# Mutations in a minibinder designed against sporulation protein YabP

The target is sporulation protein YabP from an Oscillospiraceae bacterium.

Target sequence: MAEKGIEQERKHALSMREREYINIMGVTEVESFDDRMVQLQTDCGELTLEGEGLHIATLDIGRGLVEVTGHINGFYYQDSTQQKKGLRARFFG

Starting binder: SEEEDKAILDELLYYTNITAKLKKELEASDDPEEIEELAEEIDKYIEIMKELAKKLENSSSKSVQSLRGLFLNSIDRFENAVKEKLAQ

Backbone model:
Amino acid sequence: MAEKGIEQERKHALSMREREYINIMGVTEVESFDDRMVQLQTDCGELTLEGEGLHIATLDIGRGLVEVTGHINGFYYQDSTQQKKGLRARFFG
Amino acid sequence: SEEEDKAILDELLYYTNITAKLKKELEASDDPEEIEELAEEIDKYIEIMKELAKKLENSSSKSVQSLRGLFLNSIDRFENAVKEKLAQ
């Protein structure tokens, strides 16, 4: 009764503060990370964060929560269906 | 178990973040004595991270195994950073 569906709050959302902190909800998988780039799967597509000194501050995949700190230069989405097939197939040619 | 794997991943994240800060300090330093001390401290945290990653070796969770691989990549980058700095 008190453990209500925290796991049911998986809608993707993103909030950023001062380009130094970004809170990301609705994450289904972490694809890669290093100090310059973080790539995450979400229900709204693959999210790529780019920056400098990026560090994952919180990683809770059961709740779909990822928090990243560092200096954020940008972020963008790609459709995961197109990325899975088209890009790699083209380059193996 | 799921709860045990989460605790180990949290520890890996904690040590990865500490080590990344030390790596930044290492790369910025020109003091040979400070470089040696930072490199030694980083190597100590790398060994802790390797032990934690080994505890996840047999996890049946694909998400945990994928994250384990990402942390192993971080360890490799830390090791290379130390080697490169000491070679200067």

All structures and binding outcomes here are computed predictions, and none has been tested experimentally.

## p.Arg77Tyr

The p.Arg77Tyr mutation, in binder helix 3, seems to hurt predicted binding. Arg77 hydrogen-bonds to the backbone of target Phe33, in a strand, whereas the mutant cannot be placed reliably on the target. A rigid tyrosine probably cannot reproduce the bond made by the long, flexible arginine. The starting design remains the current lead.

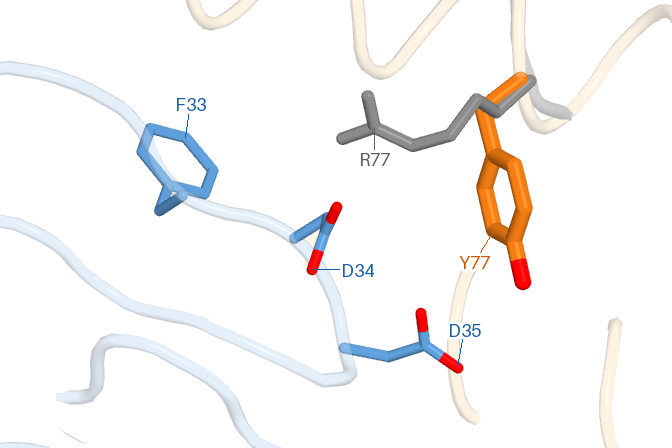
The p.Arg77Tyr mutant overlaid on the earlier pose, with the old side chain gray, the new one orange, and target Phe33, Asp34 and Asp35 blue. Here and below, any dashes link polar atoms that lie close in one sampled model; a bond that most other predictions lack is treated as absent in the text.

## p.Ser66Thr

Predicted binding decreases with p.Ser66Thr, also in helix 3. Ser66 only grazes target Glu29 and Val30, yet adding a methyl group leaves the binder's position uncertain. Such light contacts do not explain the loss, although threonine's branched side chain may suit the helix less well.

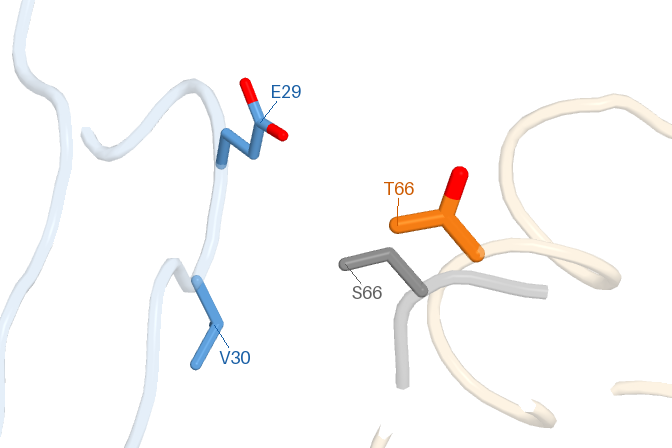
The p.Ser66Thr site with target Glu29 and Val30.

## p.Leu70Phe

In predicted binding, p.Leu70Phe is a large step backward from the current lead. Leu70, in helix 3, lies along the target strand from Val30 through Phe33. No dependable binding mode emerges with phenylalanine, which suggests that this site needs a particular shape as well as hydrophobicity.

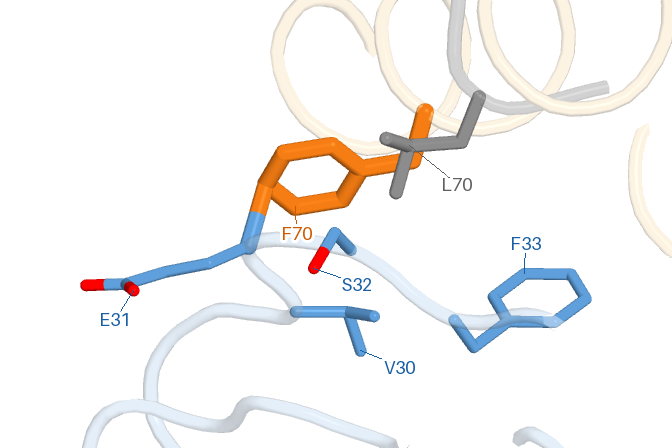
The p.Leu70Phe site with target Val30, Glu31, Ser32 and Phe33.

## p.Leu70His and p.Phe71Tyr

Together, p.Leu70His and p.Phe71Tyr appear to hurt modelled binding severely. In the current lead, Leu70 covers target Val30 through Phe33, and its helix neighbour Phe71 rests against Phe33. The mutant has no trustworthy placement. Both mutations add polarity to a largely nonpolar contact, a plausible cost, but their effects cannot be separated.

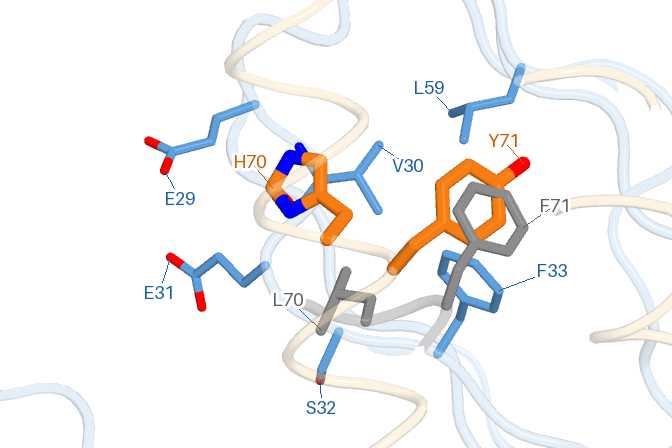
The p.Leu70His and p.Phe71Tyr sites with target Glu29 through Phe33 and Leu59.

## p.Leu67Lys

The p.Leu67Lys mutation brings a large decrease in predicted binding. Leu67 reaches from helix 3 to target Val30 and Leu59, bridging hydrophobic side chains on separate strands. With lysine, the arrangement of the complex becomes uncertain, probably because a charge is costly to bury between them.

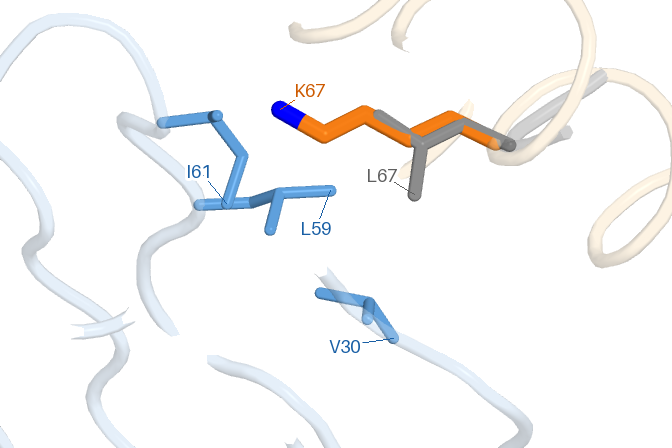
The p.Leu67Lys mutant overlaid on the earlier pose, with target Val30, Leu59 and Ile61.

## p.Lys6Gln

For predicted binding, p.Lys6Gln, in helix 1, is a large improvement over the current lead. Lys6 only brushes target Asp60. Gln6 sits against that residue and hydrogen-bonds to the backbone of target Leu59 and Ile61, where a strand gives way to a helix. Binder Phe71 also gains contact with Leu59. An amide can both donate and accept hydrogen bonds, which likely suits this exposed backbone. The mutant becomes the current lead.

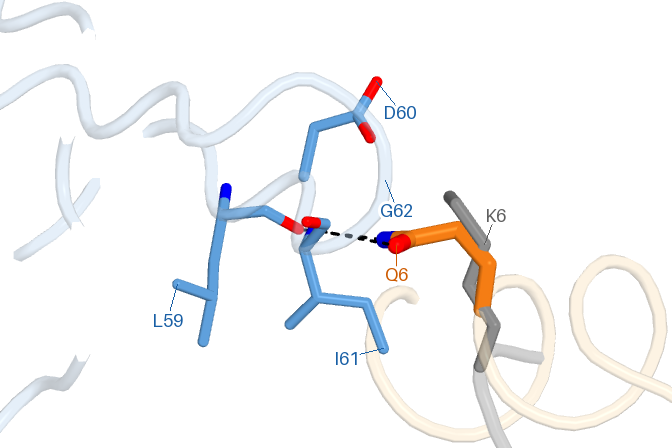
The p.Lys6Gln site with target Leu59, Asp60, Ile61 and Gly62.

## p.Leu70Arg

The p.Leu70Arg mutation seems to do great harm to predicted binding. Arginine keeps leucine's contacts with target Glu31, Ser32 and Phe33 and adds a hydrogen bond to the Glu31 backbone, but it loses Val30. The new bond apparently cannot offset the lost hydrophobic contact and the introduction of a charge.

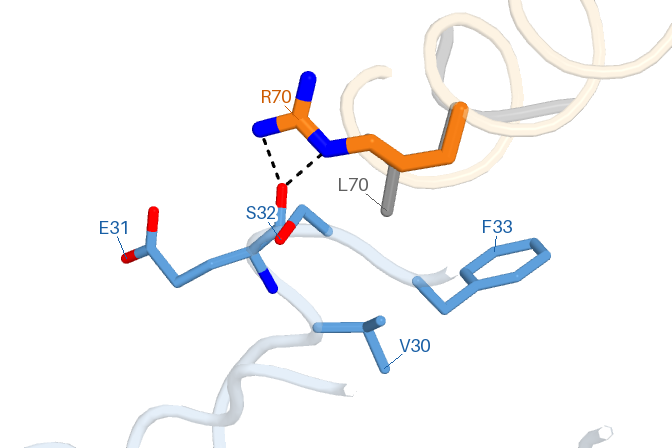
The p.Leu70Arg site with target Val30, Glu31, Ser32 and Phe33.

## p.Gln6Arg

Computed binding falls sharply with p.Gln6Arg. The mutation removes the amide that bonds to the backbone of target Leu59 and Ile61, and the binder no longer docks convincingly. Both lysine and arginine fare much worse than glutamine here, so backbone pairing seems to matter more than a positive charge near target Asp60.

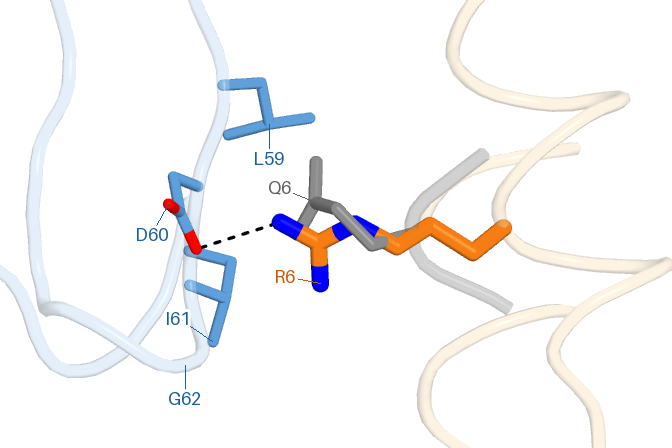
The p.Gln6Arg site with target Leu59, Asp60, Ile61 and Gly62.

## p.Phe71Val

In modelled binding, p.Phe71Val falls far behind the current lead. Phe71 contacts target Phe33 and Leu59, whereas valine keeps no consistent hold on the target. Binder Asn17, in helix 1, also stops leaning on target His55. Valine is probably too short to fill the space, and the loss may loosen the wider interface.

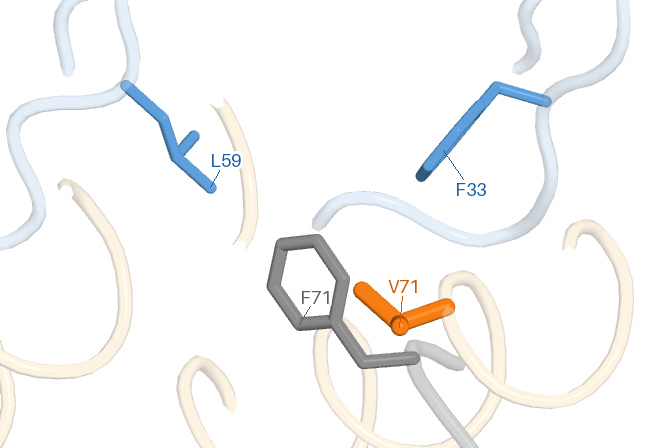
The p.Phe71Val site with target Phe33 and Leu59.

## p.Leu13Phe and p.Leu70Val

The combination of p.Leu13Phe and p.Leu70Val appears very damaging to predicted binding. Leu13, in helix 1, meets target Ile56 and Thr58, while Leu70 covers Val30 through Phe33. The mutant's position on the target is unresolved. Phenylalanine may crowd one strand and valine may leave a gap at the other, but neither can be singled out.

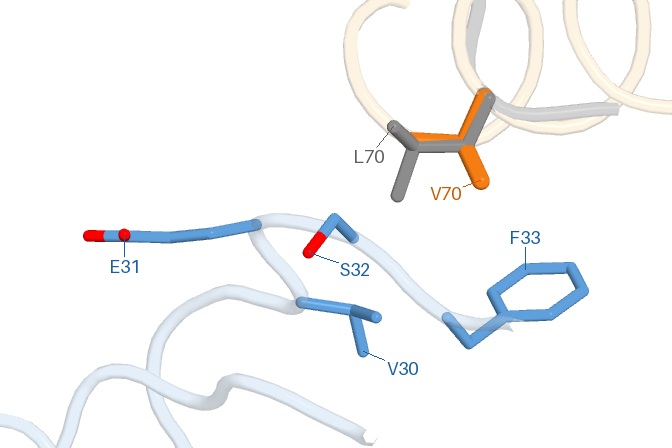
The p.Leu70Val site overlaid on the earlier pose, with target Val30, Glu31, Ser32 and Phe33.

## p.Lys21Asp

Predicted binding increases with p.Lys21Asp, in helix 1. Lys21 has no persistent target contact, whereas Asp21 hydrogen-bonds to target His55. A short carboxylate is a good acceptor for a histidine ring, and this bond seems to outweigh the loss of contact between binder Phe71 and target Leu59. The mutant becomes the current lead.

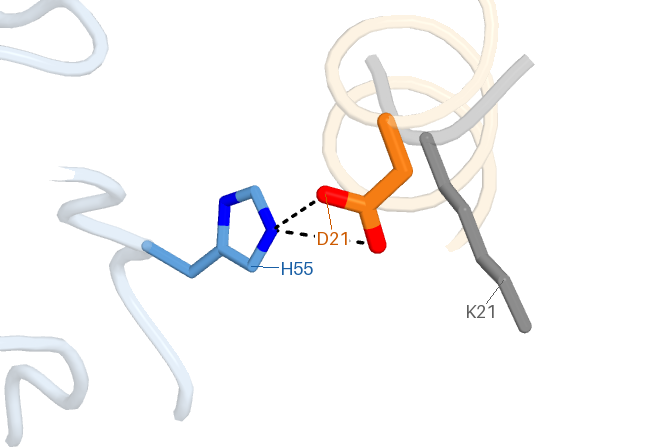
The p.Lys21Asp site with target His55.

## p.Lys44Ala

In predicted binding, p.Lys44Ala is a step backward from the current lead. Position 44 lies in helix 2, and neither lysine nor alanine engages the target consistently. The contacts therefore offer no explanation for the decline.

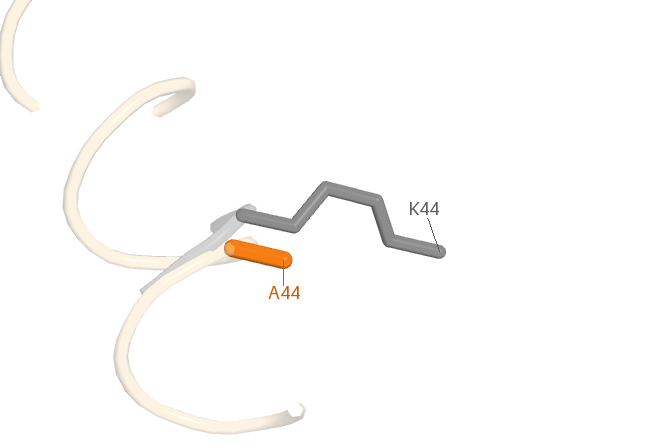
The p.Lys44Ala site, with no target residue close enough to draw.

## p.Glu2Met and p.Leu9Val

The helix 1 pair p.Glu2Met and p.Leu9Val seems to help predicted binding. Glu2 has no lasting contact, but Met2 settles against target Ile61. Meanwhile, Leu9's contact with Ile61 gives way to a light touch of Val9 on Leu59 and Ile61. Flexible, nonpolar methionine may take over covering Ile61, although the gain cannot be assigned to either mutation alone. Both are carried forward in the current lead.

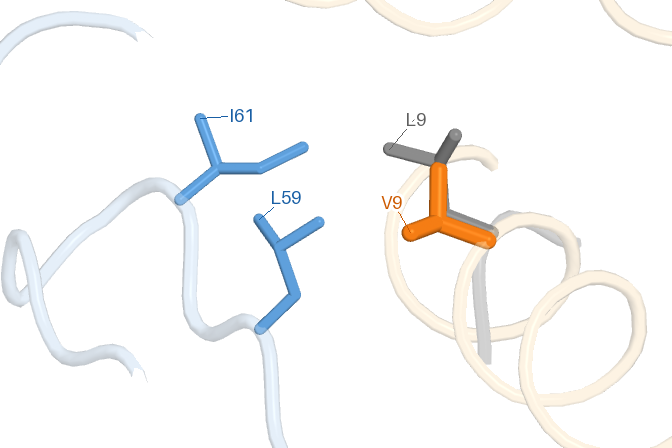
The p.Leu9Val site with target Leu59 and Ile61.

## p.Leu13Val

The p.Leu13Val mutation produces a large decrease in computed binding. In the current lead, Leu13 spans target Ile56, Thr58 and Leu59, while valine retains only Leu59. Valine is just as nonpolar in character, so leucine's longer reach along the strand appears to be what matters.

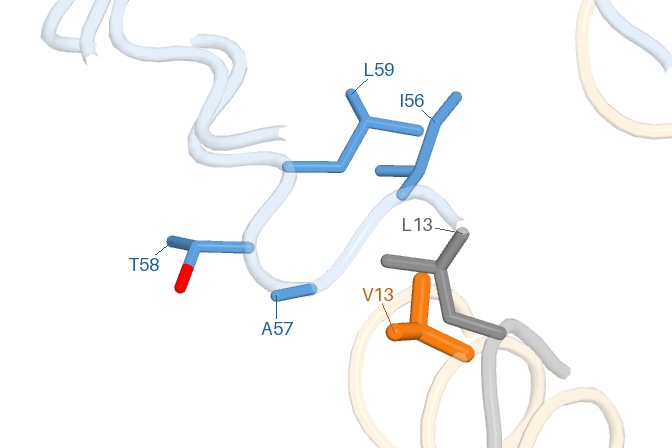
The p.Leu13Val site with target Ile56, Ala57, Thr58 and Leu59.

## p.Lys54Ala

For predicted binding, p.Lys54Ala is neither a gain nor a loss relative to the current lead. Neither side chain at this helix 2 position makes a sustained target contact, consistent with the neutral result. Lys54 is retained.

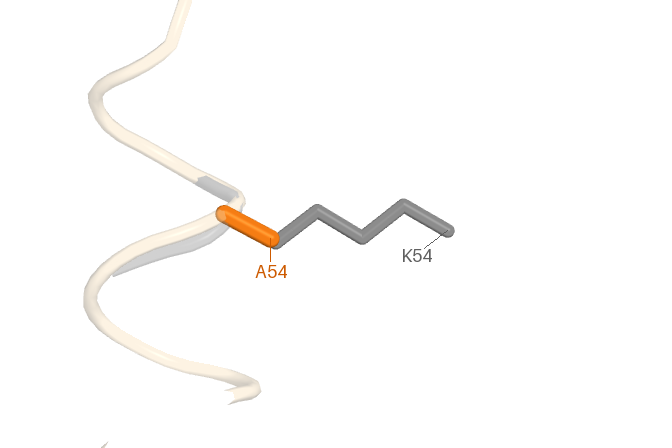
The p.Lys54Ala site, with no target residue close enough to draw.

## p.Leu70Ala

The p.Leu70Ala mutation seems to weaken modelled binding. Alanine keeps target Phe33 but loses Val30, Glu31 and Ser32. Elsewhere, binder Val9 closes in on target Leu59 and Ile61, and binder Ser66 on target Glu29. These adjustments may cushion the loss, which is smaller than with phenylalanine or arginine, but leucine still appears to fit best.

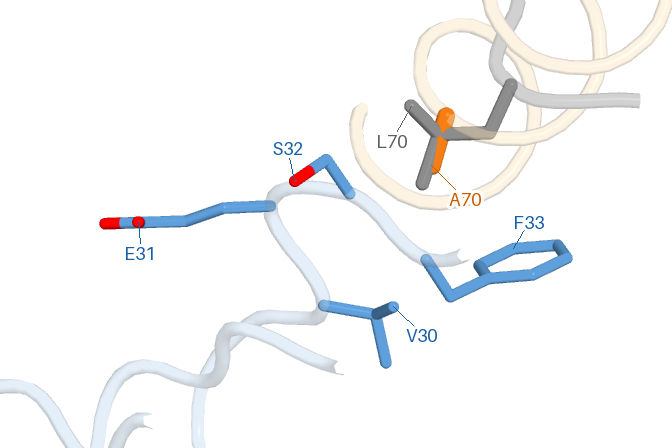
The p.Leu70Ala site with target Val30, Glu31, Ser32 and Phe33.

## p.Asp31Ser and p.Ser66Lys

Predicted binding is essentially unchanged with p.Asp31Ser and p.Ser66Lys. Binder position 31, in a loop, has no regular target contact before or after. Unlike the lightly touching Ser66, Lys66 lies against target Glu29 and Glu31 and forms salt bridges with them, but binder Leu13 loses target Thr58. These effects may cancel, or the salt bridges may add little in competition with water. Neither mutation is kept.

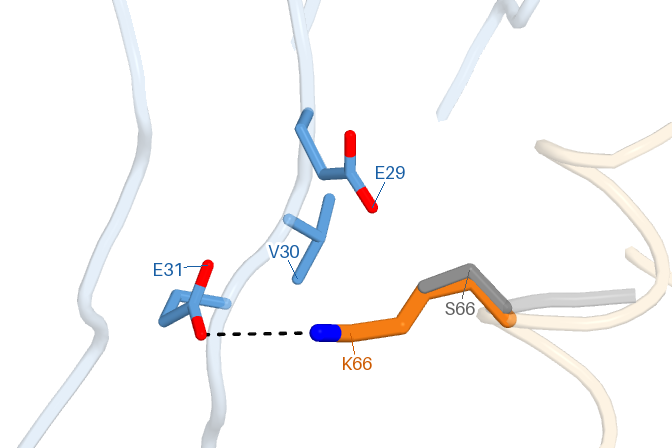
The p.Ser66Lys site with target Glu29, Val30 and Glu31.

## p.Glu41Ala

In predicted binding, p.Glu41Ala is about level with the current lead. Neither glutamate nor alanine at this helix 2 position holds a contact with the target, so the interface has little to lose or gain. Glu41 is retained.

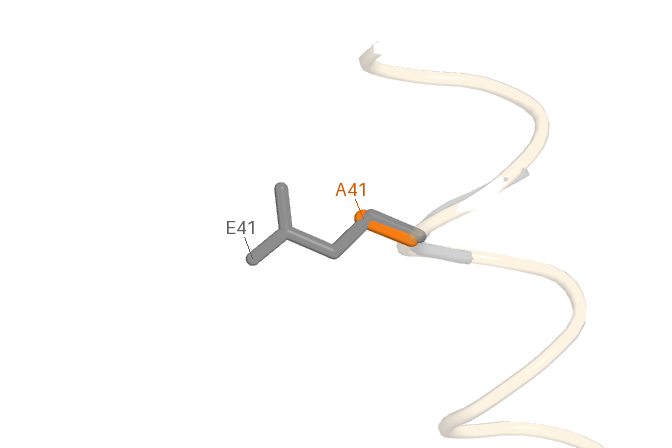
The p.Glu41Ala site, with no target residue close enough to draw.

## Final design

The best design carries p.Glu2Met, p.Lys6Gln, p.Leu9Val and p.Lys21Asp, all in helix 1. Its predicted binding is far better than that of the starting design, and its interface is modelled with confidence.

Final binder: SMEEDQAIVDELLYYTNITADLKKELEASDDPEEIEELAEEIDKYIEIMKELAKKLENSSSKSVQSLRGLFLNSIDRFENAVKEKLAQ

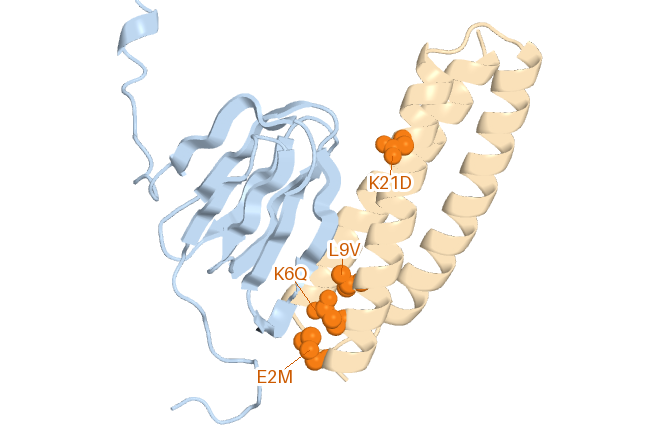
The final complex, with the target pale blue, the binder pale orange, and side chains that differ from the start as orange spheres.

## What the predictions favor against YabP

The predictions favor a hydrophobic centre of closely fitted side chains. Binder Leu13 covers target Ile56, Thr58 and Leu59, and Leu67 bridges target Val30, Leu59 and Ile61. Leu70 follows the strand from Val30 through Phe33, while the large ring of Phe71 meets Phe33. Met2, favored in combination with Val9, adds nonpolar cover for target Ile61.

Around this centre, they favor hydrogen bonds, especially to the target backbone. Binder Gln6 pairs with the backbone of Leu59 and Ile61, and Arg77 with that of Phe33. Asn17, never mutated here, bonds to the Ile56 backbone and rests against target His55, for which Asp21 supplies an acceptor.

The predictions argue against shortening binder positions 13, 70 or 71, placing a positive charge at 6, 67 or 70, and putting phenylalanine at 70 or tyrosine at 77. Threonine at 66 is also disfavored, and salt bridges from that position show no net benefit in the one mutant that forms them. Helix 2 tolerates alanine at 41 and 54 but less so at 44, so even positions away from the interface deserve checking.